Mutating a nanobody against an IPT/TIG domain-containing protein

The target is an IPT/TIG domain-containing protein from Pseudomonadota: MKLTFSPMRQDDRLNVTRSGDTLTINGEGFDLSVVPEGATLPAEAINSAWFGGPVERIGGVLNVTLILPHGANAPQETRHPAPFTLTGDGPVSLPTYDVEPTDEY

The starting nanobody, numbered sequentially like the target, is: EVQLVESGGGLVQAGGSLRLSCVASGITVEDSALAWYRQPPGNERDWVATIYKGMKIYADSVKGRFTVSRDNAKNTLYLQMNSLEPEDTATYYCWDHYRDIWGQGTLVTVSS

Folding the sequences together gives this model.
């Protein structure tokens, strides 16, 4: 599975967990195994605001675009995120929301 | 027990229309991932369309001609087939993705 991020300043936070072809997005499961090879699931057909583009299966690999929320002081890696290849199951580590680290306290 | 029963197949002239039905029991079509497949004579079974959480996905060969839908009150999946071509001749199957259960199929023959 390959994730592409579309960065967007917003207060709502994103939590993503992967299990196979299923993404759990803020506790809501989306089973993308229903997308056959070569098919495109348009973003407007997905009942979730967290999908920023179509879901496509190309060469056996799911390509997914998610909205990446960030704060006003987000680092460059979050404002210009690179594509992210998932190789395992579990929680997905997202680019840093904001640059104000809690360790200054 | 989950059962899927297709109906509505038949002989139709090219350019015509048919609507296939798949009546489900043992599941709720609204909560399921359901698909239409077709098997042309002498060929493998090909994916046609999927409906999942109100999302509808189509094979490129049928986009703009076929529409998948459901009637939750009748627990029935539909495939509306318009502008039929001889290449659409196949046995059409309803499939439950999660349970890997197939219907018996309904034959569609499109004559030139």
């Amino acid at each position: 599975m390959k994730l592409t991020f579309s960065p967007m300043r917003q207060d709502d936070r994103l939590n993503v967990t992967r299990s196979g072809d299923t993404l759990t997005i803020n506790g809501e499961g989306f089973d993308l195994s229903v997308v056959p090879e070569g098919a495109t699931l348009p973003a407007e057909a997905i009942n979730s605001a967290w999908f920023g583009g179509p879901v496509e299966r190309i060469g056996g690999v799911l390509n997914v675009t998610l909205i990446l929320p960030h704060g006003a002081n987000a680092p460059q890696e979050t404002r210009h995120p690179a594509p992210f290849t998932l190789t395992g199951d579990g929680p997905v580590s997202l680019p840093t929301y904001d640059v104000e680290p809690t360790d200054e306290y | 027990e989950v059962q899927l029963v297709e109906s509505g197949g038949g002989l139709v002239q090219a350019g015509g229309s048919l609507r296939l039905s798949c009546v489900a029991s043992g599941i709720t079509v609204e909560d399921s991932a359901l698909a239409w497949y077709r098997q042309p004579p002498g060929n493998e079974r090909d994916w046609v369309a999927t409906i999942y959480k109100g999302m509808k996905i189509y094979a490129d060969s049928v986009k703009g001609r076929f529409t998948v839908s459901r009637d939750n009150a009748k627990n029935t999946l539909y495939l509306q087939m318009n502008s039929l071509e001889p290449e659409d001749t196949a046995t059409y199957y309803c499939w439950d993705h999660y349970r890997d259960i197939w219907g018996q199929g309904t034959l569609v023959t499109v004559s030139s």

Every structure and binding outcome here is a computer prediction, not a measurement.

Binding to the target under M55I is predicted to be impaired. In the starting design, M55 in the nanobody's CDR2 rests against target residues L41, A45 and I46. Isoleucine is also hydrophobic, but it is shorter and branches close to the backbone, so it may not reach this patch as well. The variant has no reliable docked structure to check that against, and the starting design remains the current lead.

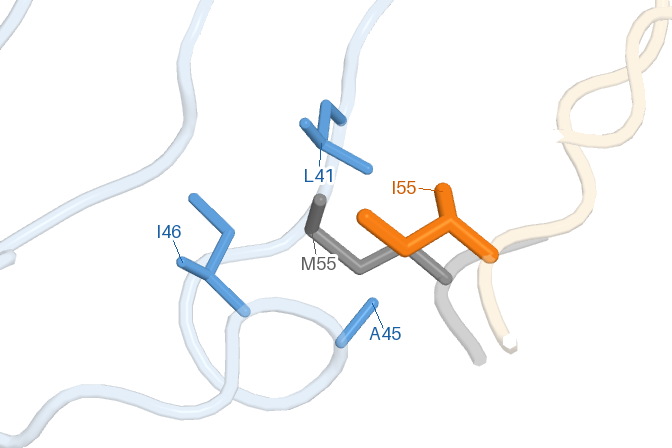
M55I beside target L41, A45 and I46, with the old side chain in gray, the new one in orange and target residues in blue. Dashes in these pictures mark polar contacts in a single prediction; the description keeps to bonds found in a majority of the models.

In the Y52Q variant, predicted recognition of the target is poorer. Y52, also in CDR2, lies against target D31 and V34 and hydrogen bonds to the backbone of D31. Glutamine can form hydrogen bonds too, but it lacks a broad, flat ring to cover the valine. That may be the cost, though the variant's placement is too uncertain to tell.

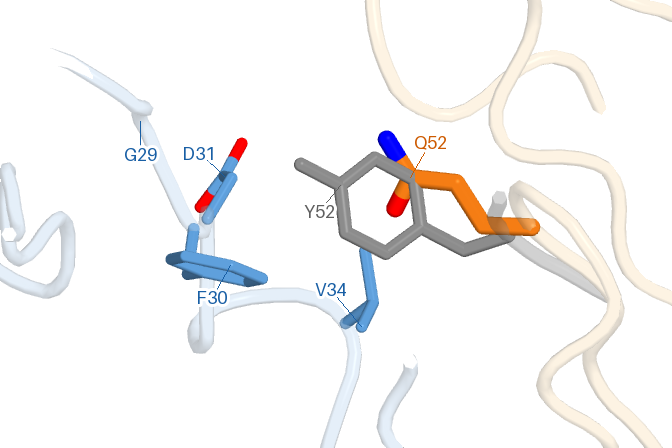
Y52Q laid onto the earlier design's pose, with target G29, F30, D31 and V34.

Between the current lead and the Y98F variant, the better predicted binder is the lead. Y98 in CDR3 both touches target D31 and hydrogen bonds to it. Phenylalanine keeps the ring and removes only the hydroxyl, a natural partner for an aspartate. No dependable complex emerges, and so small a chemical change points to the hydroxyl as the useful part.

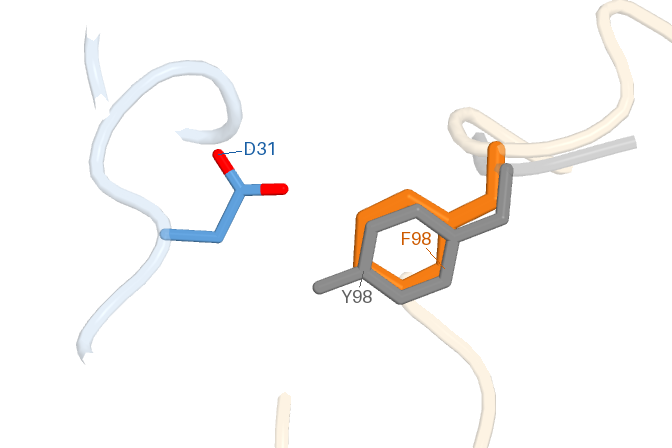
Y98F next to target D31.

With T50V/Y98F in place, predicted binding is weaker than for the current lead. T50 in CDR2 only grazes target V34, and valine offers a similar shape with a greasier surface. The variant again fails to settle on the target. Since Y98F is a setback by itself, all we learn about T50V is that it does not rescue it.

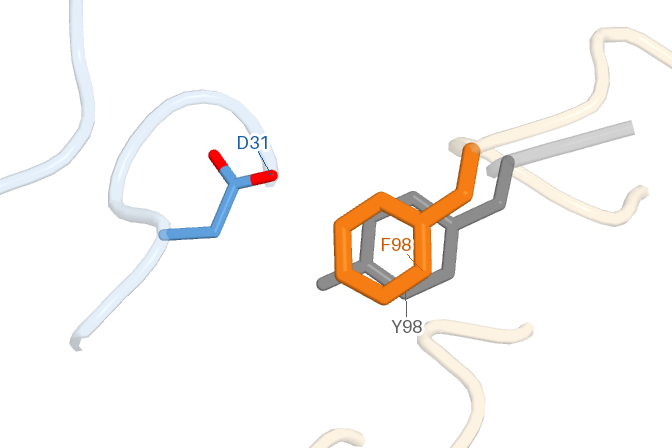
The Y98F mutation of T50V/Y98F, with target D31.

When introduced into this binder, R99N improves predicted binding, and the variant becomes the current lead. Neither arginine nor asparagine at this CDR3 position makes a lasting contact with the target. The visible change is over in CDR2, where K53 gives up its hydrogen bond to the backbone of target G29 and gains a backbone hydrogen bond with target N47. Removing a long, charged side chain may act indirectly, but the contacts do not explain the gain.

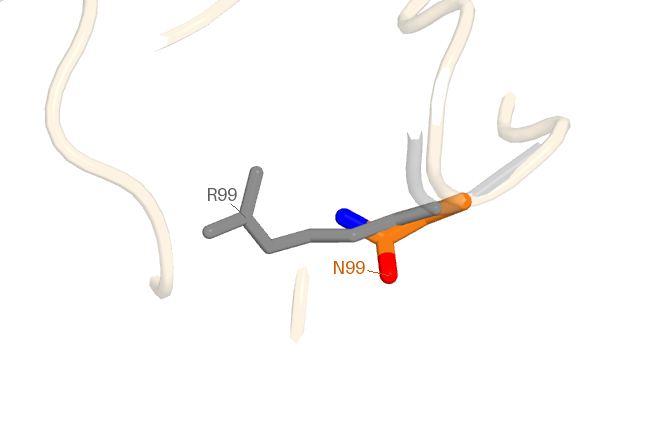
R99N, with no target residue close enough to be drawn.

The summary for G54T is a predicted setback. G54 in CDR2 has no steady contact with the target, and the threonine variant cannot be placed with confidence. Glycine allows backbone shapes that threonine resists, so the loop as it stands, with methionine next door at 55, may accommodate the change poorly. That is a guess about this particular background. The lead keeps G54.

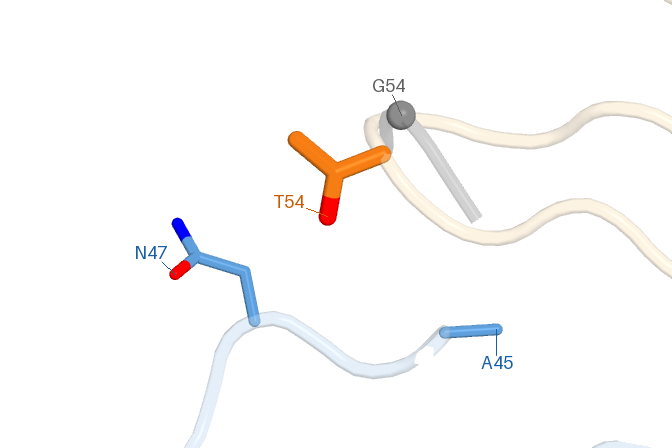
G54T with target A45 and N47.

Under Y52W/K53R, predicted binding is severely impaired. In the current lead, Y52 sits on target D31 and V34, while K53 has a salt bridge with target E28 as well as its bond to N47. The mutations preserve an aromatic ring and a positive charge, but both enlarge the side chain, and no convincing complex results. Crowding is plausible, though either mutation could be responsible.

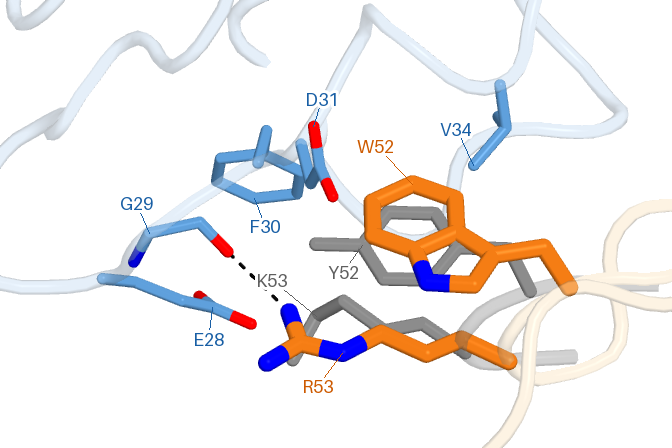
Y52W/K53R with target E28, G29, F30, D31 and V34.

In the Y52F/I57V/Y98N variant, predicted recognition is far poorer. Y52F removes the hydroxyl from one tyrosine beside target D31, and Y98N replaces the other with a short amide. I57V trims a CDR2 side chain that nestles against target V34, V35 and L41. Each mutation takes something from an existing contact, and without a trustworthy structure the loss cannot be divided among them.

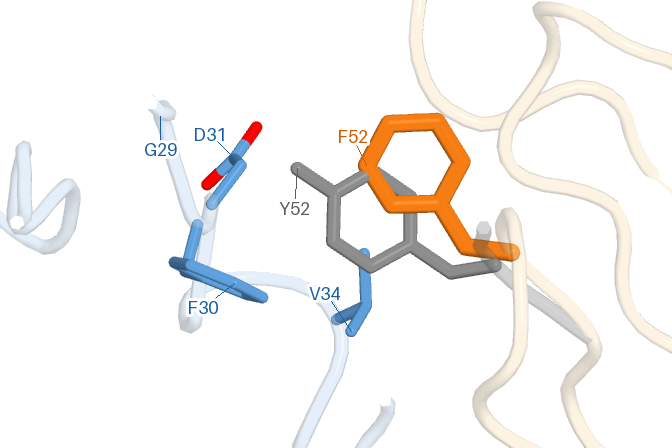
The Y52F mutation laid onto the earlier design's pose, with target G29, F30, D31 and V34.

Set the current lead against its own Y98F variant, and the better predicted binder is the lead, by a wide margin. This repeats the earlier mutation, now with N99 alongside. Once more the hydroxyl that bonds to target D31 is gone, and the docking becomes uncertain. The same direction in two backgrounds strengthens the inference that this hydrogen bond matters.

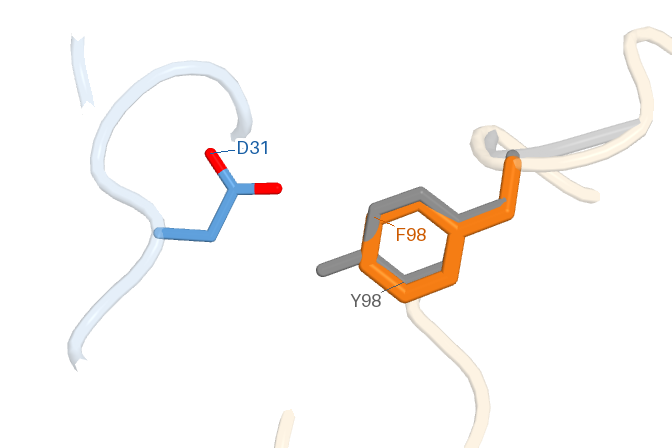
Y98F laid onto the earlier design's pose, with target D31.

With M55L/I57V/Y98V in place, predicted binding is much weaker than for the current lead. M55L shortens the reach toward target L41, A45 and I46, and I57V offers less surface to target V34, V35 and L41. Y98V leaves nothing on that side chain to hydrogen bond with D31. No well-defined complex is found. All the replacements are hydrophobic, so greasiness alone does not appear to be enough.

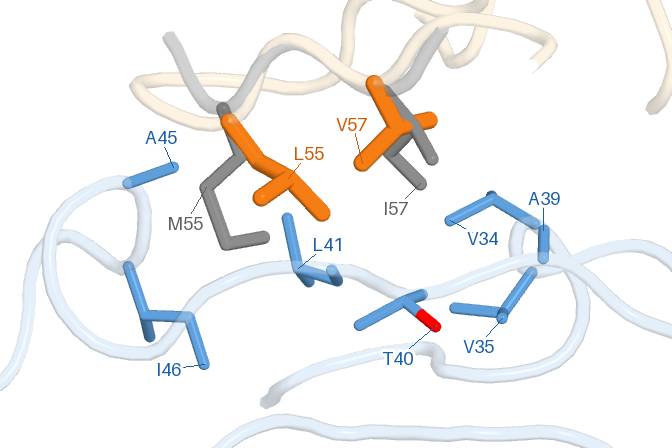
M55L and I57V laid onto the earlier design's pose, with target V34, V35, A39, T40, L41, A45 and I46.

Introducing A33E/Y52M/K53H sharply impairs predicted binding. A33 in CDR1 just brushes target V34, so glutamate brings a charge close to a hydrophobic side chain and to an already acidic stretch of the target. Y52M removes the ring lying on D31 and V34, and histidine, being mostly neutral, is a poor substitute for K53 opposite target E28. Any of these could contribute, and the variant gives no credible structure to separate them.

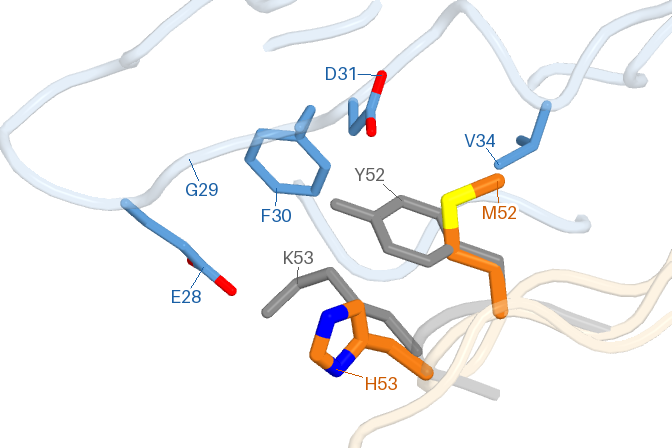
Y52M and K53H laid onto the earlier design's pose, with target E28, G29, F30, D31 and V34.

For A33G/M55W/Y98F, the verdict is a predicted setback. This time there is a complex to inspect. W55 retains methionine's contacts with target L41, A45 and I46, extends to D31, L32 and V34, and hydrogen bonds to the backbone of A45. G33 only skims V34, as alanine did. F98 touches D31 and V34 but cannot make tyrosine's hydrogen bond, and the bonds from Y52 to the D31 backbone and from K53 to N47 also disappear.

The tryptophan looks well seated, yet the combination loses. Y98F is a reasonable suspect given its history, although A33G is not tested separately. The lead is still the R99N design.

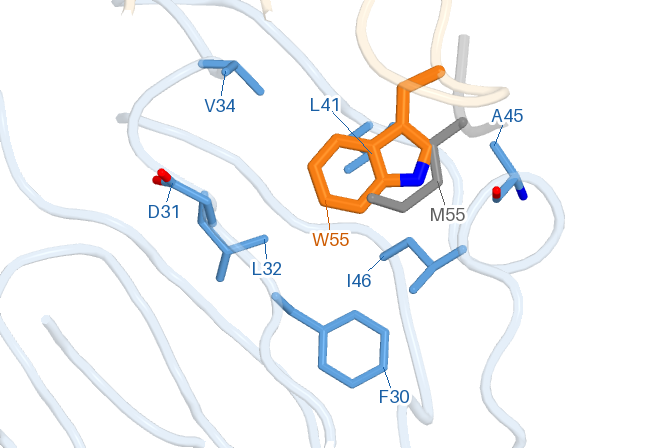
The M55W mutation with target F30, D31, L32, V34, L41, A45 and I46.

Binding under M55W/I57M is predicted to be greatly improved, and this design becomes the current lead. W55 again spreads across target D31, L32, V34, L41, A45 and I46, with a hydrogen bond to the A45 backbone. Tryptophan suits such a site because it combines a large nonpolar face with a ring NH that can donate a bond. M57 keeps isoleucine's contacts with V34, V35 and L41, and its longer, flexible chain also reaches P36 and A39. The nanobody's A33 now packs properly against V34.

Meanwhile Y52 loses its contact and hydrogen bond with D31, and K53 loses its bond to N47, so those interactions appear dispensable here. Fuller coverage of the hydrophobic surface probably drives the gain, but neither mutation is tested alone and the credit belongs to the pair.

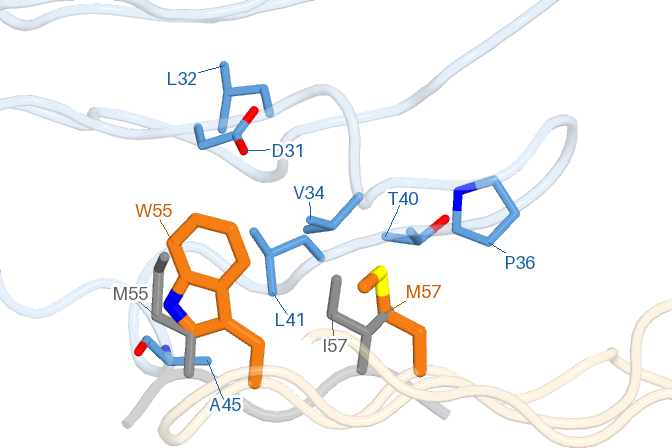
M55W/I57M with target D31, L32, V34, P36, T40, L41 and A45.

In the H97N variant, predicted recognition of the target is much poorer. H97 in CDR3 hydrogen bonds to target S33 and leans on S33 and V34, both in a short helix. Asparagine can mimic some of histidine's hydrogen bonding, but it is smaller and has no ring. The variant finds no reliable position on the target, which suggests that histidine's reach and shape matter along with its polarity.

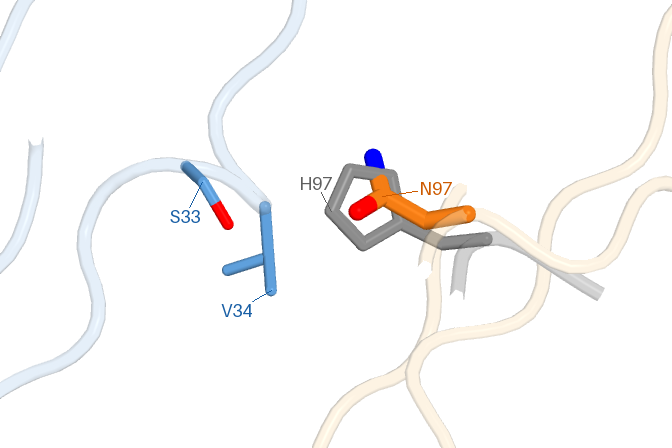
H97N with target S33 and V34.

Of the current lead and the G54S/M57L/Y98W variant, the lead is by far the better predicted binder. S54 makes only glancing contact with target A45. L57 still meets V35 and L41, but loses methionine's contacts with V34, P36 and A39. W98 lies against D31 and V34 without the hydrogen bond to D31, and W55 no longer packs against A45. The likely picture is thinner hydrophobic coverage combined with a missing polar anchor.

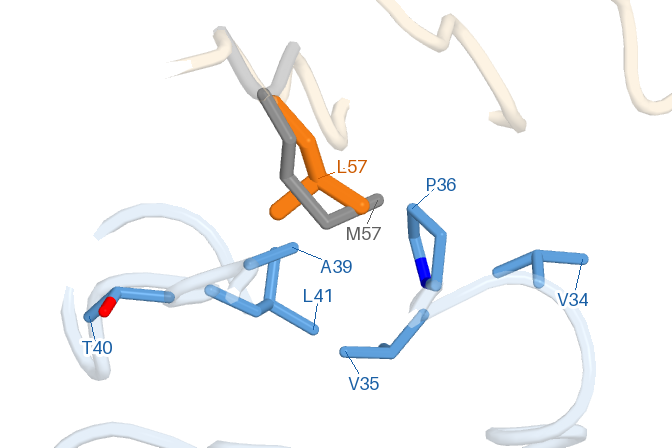
The M57L mutation with target V34, V35, P36, A39, T40 and L41.

With just M57L/Y98W in place, predicted binding is much weaker than for the current lead. G54 is retained here, so the serine is not needed for a large loss. The pair replaces the methionine that stretches to target P36 and A39 and the tyrosine that bonds to D31. It yields no dependable structure, and which mutation costs more remains open.

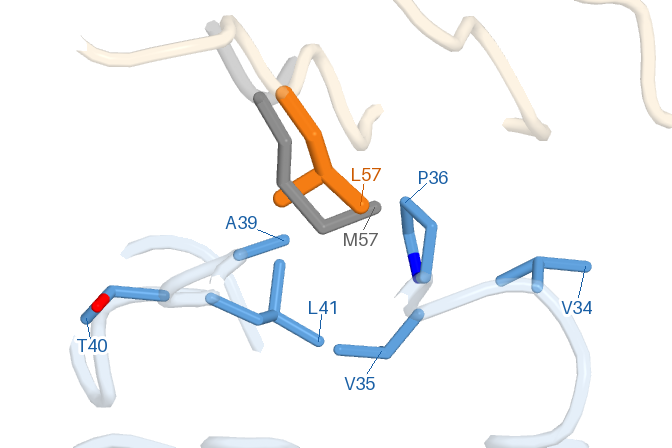
The M57L mutation of M57L/Y98W, with target V34, V35, P36, A39, T40 and L41.

Introduced together, T28S/G54T/K56L improve predicted binding, and the variant takes over as the current lead. Position 28 in CDR1 and position 56 in CDR2 have no steady target contact before or after. T54, however, hydrogen bonds to the backbone of target A45, which W55 also engages.

That bond is an appealing explanation, but G54T alone was a setback earlier. Its neighbors have since changed to W55, L56 and M57, which may position the threonine differently. Indirect effects of T28S or K56L cannot be excluded.

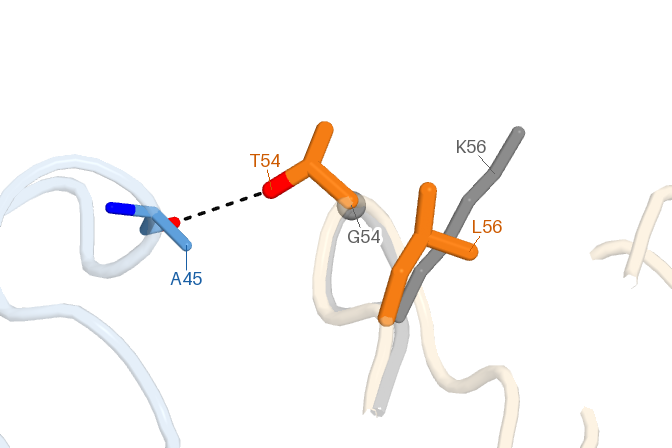
G54T and K56L with target A45.

The best design overall carries T28S/G54T/M55W/K56L/I57M/R99N. It is predicted to bind far better than the start, with a confidently modelled interface, and its sequence is: EVQLVESGGGLVQAGGSLRLSCVASGISVEDSALAWYRQPPGNERDWVATIYKTWLMYADSVKGRFTVSRDNAKNTLYLQMNSLEPEDTATYYCWDHYNDIWGQGTLVTVSS

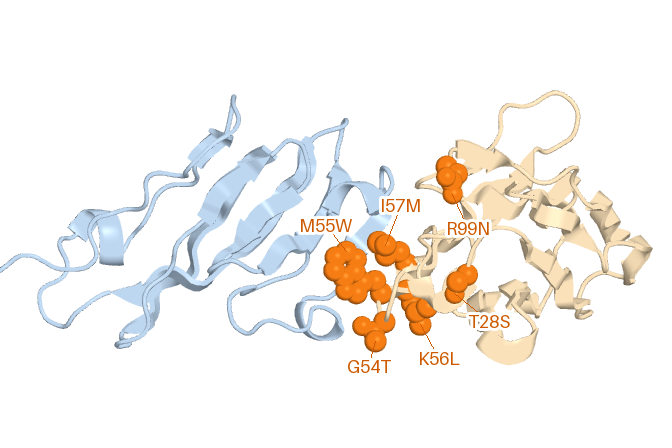
The final complex, with the target in pale blue, the nanobody in pale orange and side chains that differ from the start as orange spheres.

The predictions favor a binder that broadly covers the target's hydrophobic surface around V34 and L41. Tryptophan at nanobody position 55 spans from L32 and V34 to A45 and I46, while a long, flexible methionine at 57 runs along V34, V35, P36, A39 and L41. Framework W47, never mutated here, also covers P36 and A39. A small alanine at 33 and the tyrosine ring at 52 close in on V34.

Around that patch, the predictions favor well-placed hydrogen bonds: tyrosine at 98 to target D31, histidine at 97 to target S33, and W55 and T54 to the backbone of target A45. The threonine is supported only in the remodelled CDR2. Asparagine is preferred to arginine at 99, for reasons the contacts leave unclear.

The predictions argue against replacing Y98, H97 or Y52, since every design that does so fares worse. They also disfavor isoleucine or leucine at 55, valine or leucine at 57, and glutamate at 33, although most of those appear only alongside other mutations.